Side-chain changes in a nanobody directed at an MmcQ-like protein

Target, an MmcQ-like protein from Actinomycetota: MTRDLLVQICLEQPEAIEDFPFGEHVSVFKVGGKMFALLPFGSDVVSVTVKCDPGKAESLRQKYSAVRASNFHKKHWNRVFLDGSIPLKEIQEWIEDSYDLVVDNLPKTLRSRLQQEIRDLGD

Starting nanobody, numbered sequentially along the chain: QVQLVESGGGLVQAGASLRLSCAASGSFLDLEFGLFGWYRQAPGKQRELVAAILNLNDNTNYADSVKGRFTISRDRAKNMVYLQMNSLKPEDTAVYYCNFKVLGEDGSEDSWGQGTQVTVSS

Predicted starting complex, target first:
Amino acid sequence: MTRDLLVQICLEQPEAIEDFPFGEHVSVFKVGGKMFALLPFGSDVVSVTVKCDPGKAESLRQKYSAVRASNFHKKHWNRVFLDGSIPLKEIQEWIEDSYDLVVDNLPKTLRSRLQQEIRDLGD
Amino acid sequence: QVQLVESGGGLVQAGASLRLSCAASGSFLDLEFGLFGWYRQAPGKQRELVAAILNLNDNTNYADSVKGRFTISRDRAKNMVYLQMNSLKPEDTAVYYCNFKVLGEDGSEDSWGQGTQVTVSS
């Protein structure tokens, strides 16, 4: 149930697609070919990995024990465990923020079109 | 960055077994979405995935052509990845490469070993 809700949040983002790069063991959500969220299957505790500004990413890890580093070589990613300690609304906002950050780094034409769509939706 | 060194290749007869080893070193080897894999490339063919193992839960994935014959495994304490190859066929002749990647990133960040030759004679 909670995993399905996160999937829905990810797919509601403009032009988001779900990809399965390791079969049915993990979902990767992409926009413009770039990942903004990663959701494993079959875990006892649901988690989502999202992109976050480096300063904010560190702050969130200090604030919440359920937020852990998953930034591989760039220190830009947090893994968020849905253990009940963090309101789902905040996690939804972090998925949306991750999407926006990824869009900000897309090629100009696609970035501009998607940013307009985001502005129109979230007004 | 990750460094990968393969070993254990050689010339064997059809039906034999061989175990490939991959020594991994460097940073980020234990990332939960890290994926170790064995790929192979036969002369005149494109490189293809043989087997992969996911750090998160040790789930494995195999090419159809090797299912039931090959087994990928890890020794996390030693940072080793193995490919046990049983019932080898001439069609398994290739250079075998160890690979490390993080799921969700494009292939530009992959780490590759130098390769080890496996030759299976009929």

All structures and binding effects described here are computed predictions, not measurements.

In trial 1, as a result of E32→Y/D106→L, predicted affinity is lost. The changes remove acidic side chains from the binder's CDR1 and CDR3. Neither design has a reliable pose, so contacts cannot explain the loss, and the starting sequence remains the current lead.

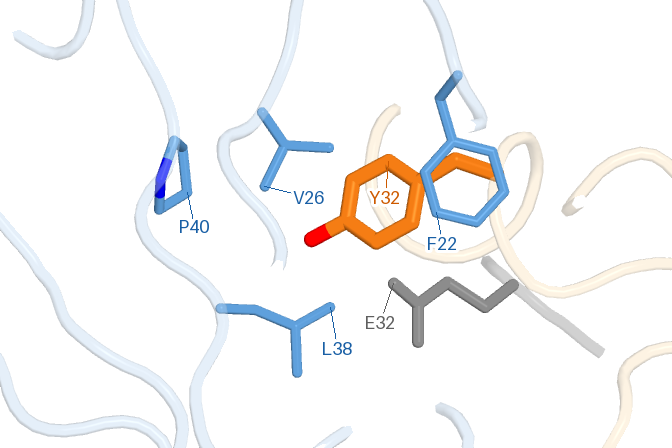
E32→Y near target F22, V26, L38 and P40, with the old binder overlaid on the new pose (old side chain gray, new orange, target residues blue). Each close-up shows one of several predicted models, with close polar atoms joined by dashes; the discussion ignores those that don't recur across predictions.

In trial 2, incorporating E105→I is expected to reduce affinity. A hydrophobic branch replaces a CDR3 carboxylate, but placement on the target stays uncertain, leaving the cause unclear. The change is dropped.

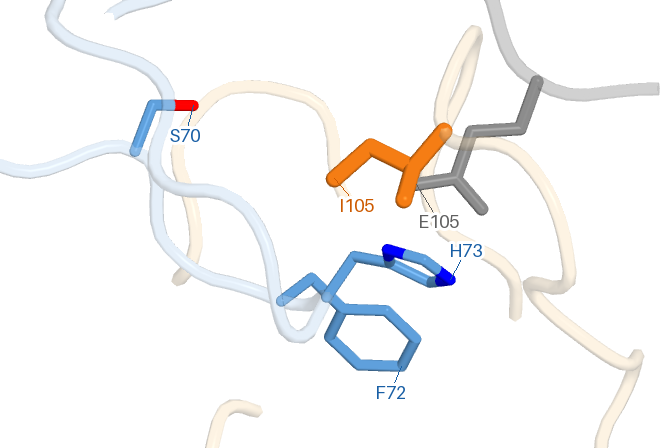
E105→I with target S70, F72 and H73.

In trial 3, with F28→Q/E109→T, the modelled association seems to hold. Binder Q28 in CDR1 rests against target H73 and hydrogen-bonds to it, while T109 in CDR3 finds no lasting partner. These contacts bring no net gain, and neither change is kept.

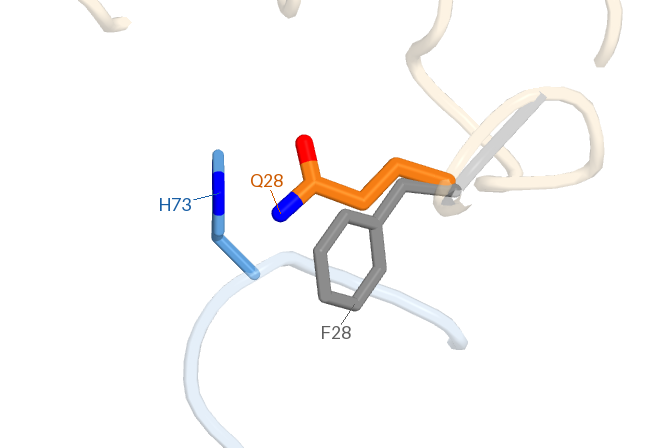
F28→Q beside target H73, with the old binder overlaid on the new pose.

In trial 4, grafting L103→R onto the current lead loosens its predicted grip. This puts a long, charged side chain at a hydrophobic CDR3 position. There is no dependable pose to interpret, and the leucine stays.

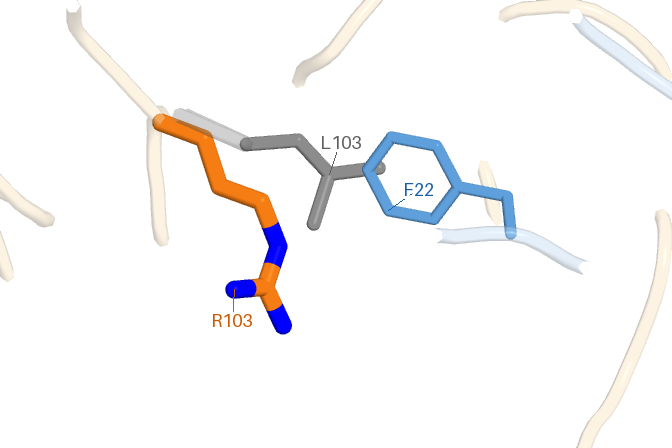
L103→R beside target F22, with the old binder overlaid on the new pose.

In trial 5, as a result of F33→N, predicted affinity is neither gained nor lost. The small amide in CDR1 touches target F72, but the phenylalanine has no settled contacts for comparison. The current lead is unchanged.

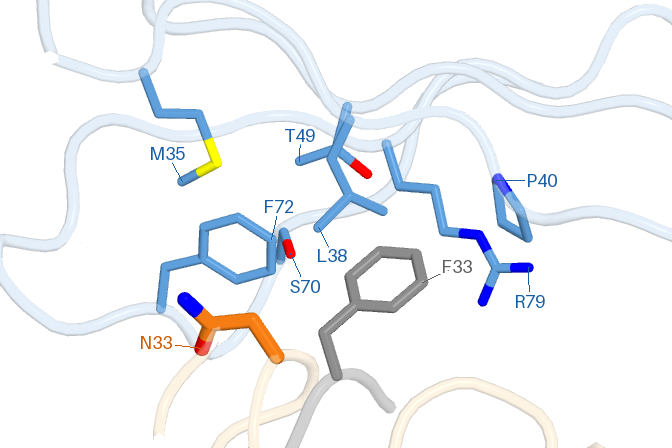
F33→N with target L38, T49, F72 and neighbouring residues.

In trial 6, incorporating N61→H/E105→F is expected to reduce affinity. Rings enter CDR2 and CDR3, and the pose remains unresolved. As in trial 2, removing binder E105 accompanies a loss, although N61→H may contribute here. Both changes are discarded.

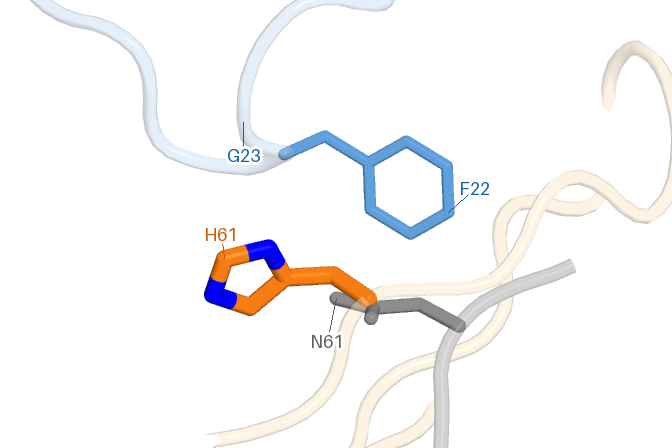
N61→H with target F22 and G23.

In trial 7, with F28→S/N59→Q, the modelled association seems to hold. Binder Q59 in CDR2 lies against target H25, whereas S28 in CDR1 makes no persistent contact. Neither change is carried forward.

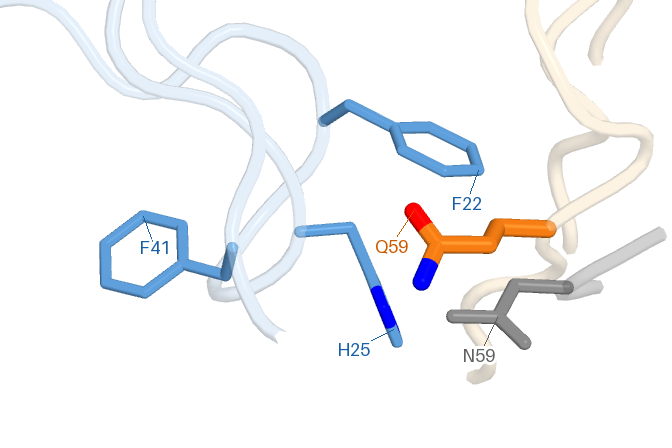
N59→Q with target F22, H25 and F41.

In trial 8, grafting L31→I onto the current lead leaves its predicted grip essentially unchanged. The swap preserves size and hydrophobicity at this CDR1 position, and the binder still lacks a well-defined placement. It is not adopted.

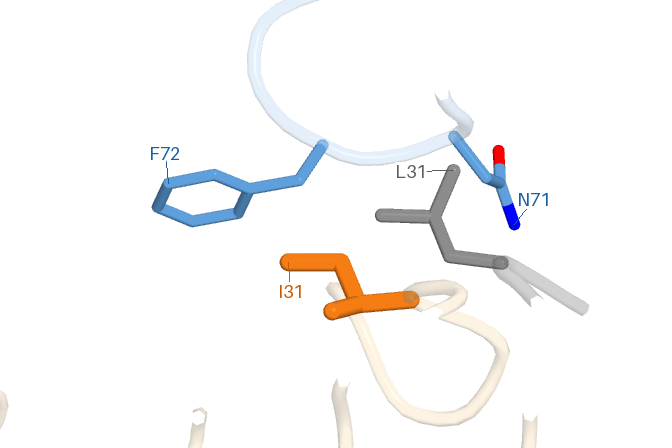
L31→I with target N71 and F72.

In trial 9, as a result of L31→N/N59→R, a large amount of predicted affinity is gained, and a defined pose emerges. Binder N31 hydrogen-bonds to the backbone of target N71, which a leucine side chain cannot do. Binder R59 in CDR2 lies against target H25, F41 and G42. A polar anchor and a longer reach may together settle the binder, but their shares cannot be separated. This design becomes the current lead.

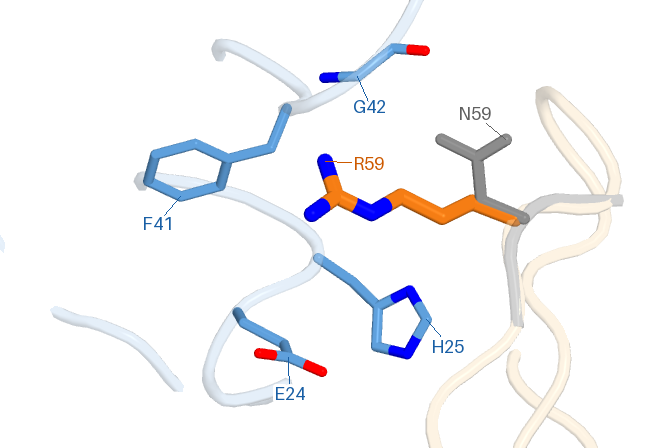
N59→R with target H25, F41 and G42, with the old binder overlaid on the new pose.

In trial 10, incorporating N31→S/E32→H is expected to reduce affinity. Binder S31 preserves the hydrogen bond to the backbone of target N71. Binder H32 leans on target S70 and N71 and bonds to the N71 backbone, but lacks the hydrogen bond that E32 makes to S70. Losing that bond or the negative charge may be costly, though the serine could also matter. Both changes are dropped.

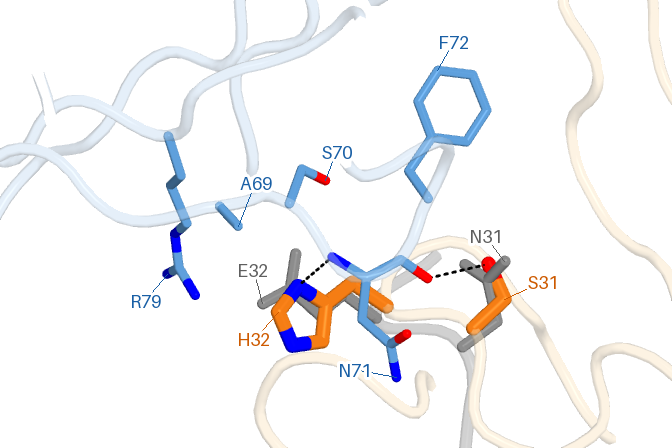
N31→S/E32→H with target S70, N71, F72 and R79.

In trial 11, with L54→V/N61→M, the modelled association seems to deteriorate sharply. In CDR2, L54 contacts target F22, H25 and V26, while the shorter valine reaches only H25. Binder M61 still touches H25 but loses the asparagine's hydrogen bond to it and its contact with target E24. Elsewhere, binder F33 trades target F72 for P40, and binder L35 and L56 lose target H25 and R79, respectively. Either change could be unseating the interface, and neither is kept.

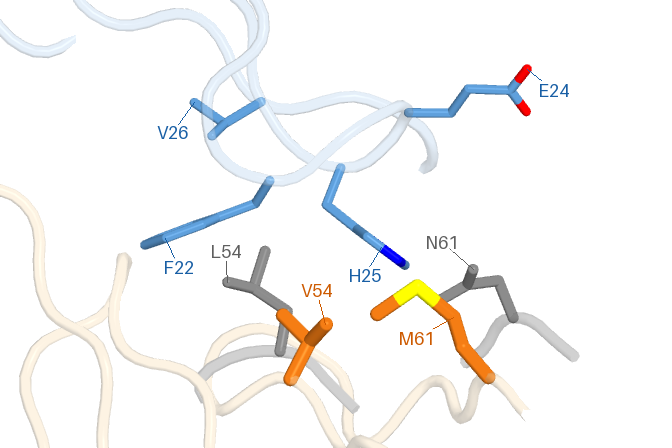
L54→V/N61→M with target F22, E24, H25 and V26.

In trial 12, grafting F33→Y onto the current lead improves its predicted grip. The CDR1 ring keeps its contacts with target V26, L38, T49 and F72, and the added hydroxyl hydrogen-bonds to T49. Binder N31 also gains a bond to the backbone of target F72. Tyrosine probably suits this mostly hydrophobic site because it retains the ring while satisfying a polar neighbour. The variant becomes the current lead.

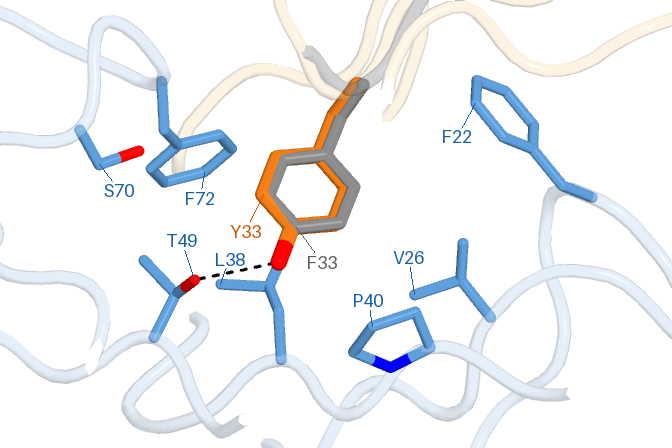
F33→Y with target V26, L38, T49 and F72.

In trial 13, as a result of D30→N/L103→K, much predicted affinity is lost, and the pose becomes unreliable. In the current lead, binder D30 bonds to target N71 through its own backbone, which asparagine could in principle also do. Binder L103 nestles against target P21, F22, M35 and F72. Placing a charge on this nonpolar patch is the likelier cause, consistent with L103→R, but D30→N is not tested alone. Both are discarded.

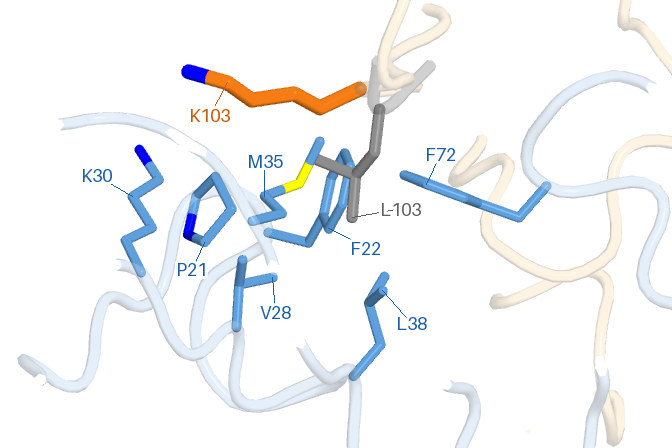
L103→K with target P21, F22, M35 and F72.

In trial 14, incorporating L54→Q is expected to reduce affinity greatly. The glutamine touches and hydrogen-bonds to target H25 but gives up F22 and V26, as valine does. Binder N31 loses its bond to target F72, and binder N57 and R59 lose target F41. New contacts from binder E32, Y33 and S108 do not compensate. Hydrophobic coverage here appears to matter more than a hydrogen bond, and the change is dropped.

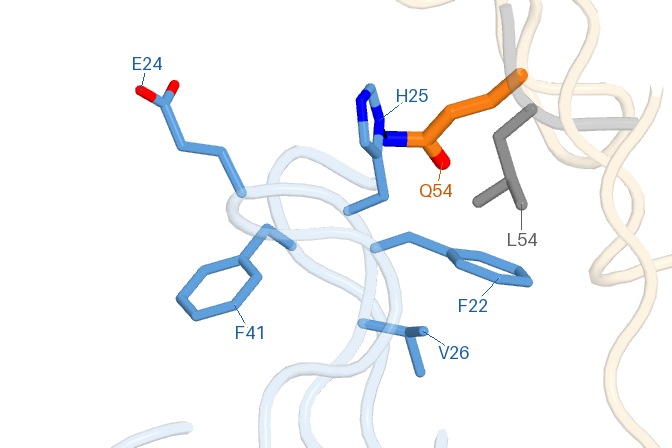
L54→Q with target F22, H25 and V26.

In trial 15, with G34→A/L54→F, the modelled association seems to improve. Binder F54 retains contact with target F22, H25 and V26, while A34 in CDR1, like the glycine, only grazes F22. Binder R59 loses target F41. The ring may fill the site more fully, or alanine may stiffen the loop, but the contacts do not settle which. Both changes are kept.

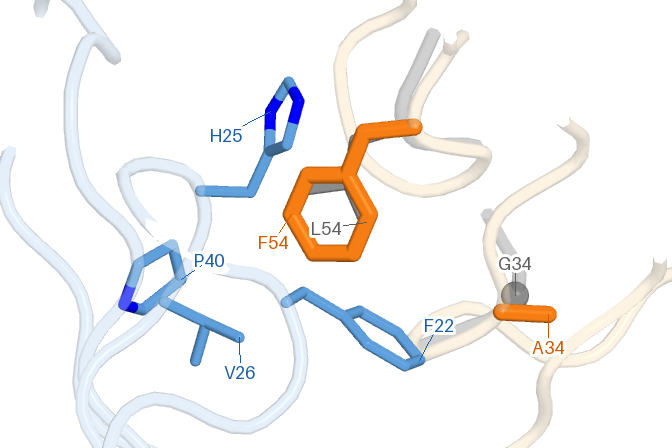
G34→A/L54→F with target F22, H25, V26 and P40.

The best design overall carries L31→N/F33→Y/G34→A/L54→F/N59→R. It has a confidently modelled interface and is predicted to bind far better than the starting nanobody.

Final sequence: QVQLVESGGGLVQAGASLRLSCAASGSFLDNEYALFGWYRQAPGKQRELVAAIFNLNDRTNYADSVKGRFTISRDRAKNMVYLQMNSLKPEDTAVYYCNFKVLGEDGSEDSWGQGTQVTVSS

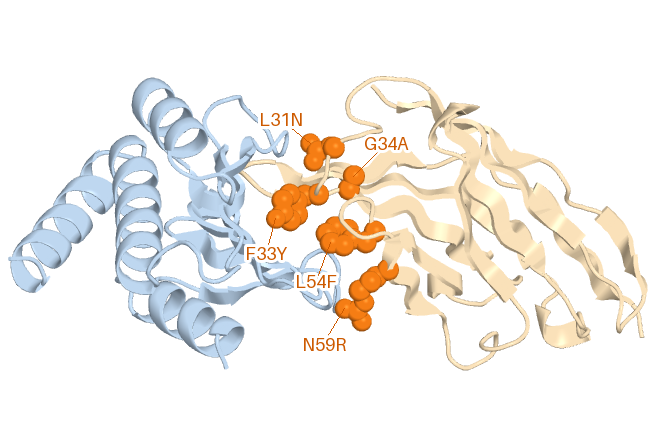
The final complex, with the target pale blue, the binder pale orange and side chains that differ from the start as orange spheres.

For this target, the predictions favor a hydrophobic core bordered by polar anchors. At binder position 33 they favor tyrosine, which covers target V26, L38, P40 and F72 and bonds to T49. Position 54 calls for leucine or phenylalanine spanning target F22, H25 and V26, and position 103 for a nonpolar side chain such as leucine against target P21, F22, M35 and F72.

Around this core, the favored design uses N31 to bond to the backbone of target N71 and F72, R59 to reach target G42, and N61 to bond to target H25. Binder E32, E105 and D106 form salt bridges with target R79, K51 and K34, respectively, with E32 also bonding to target S70 and E105 to target W77. Most of these polar positions are changed only in pairs, so their individual weight is less certain. The predictions argue against a short or polar side chain at binder position 54, a positive charge at 103, and removal of the acidic anchors, most directly E105.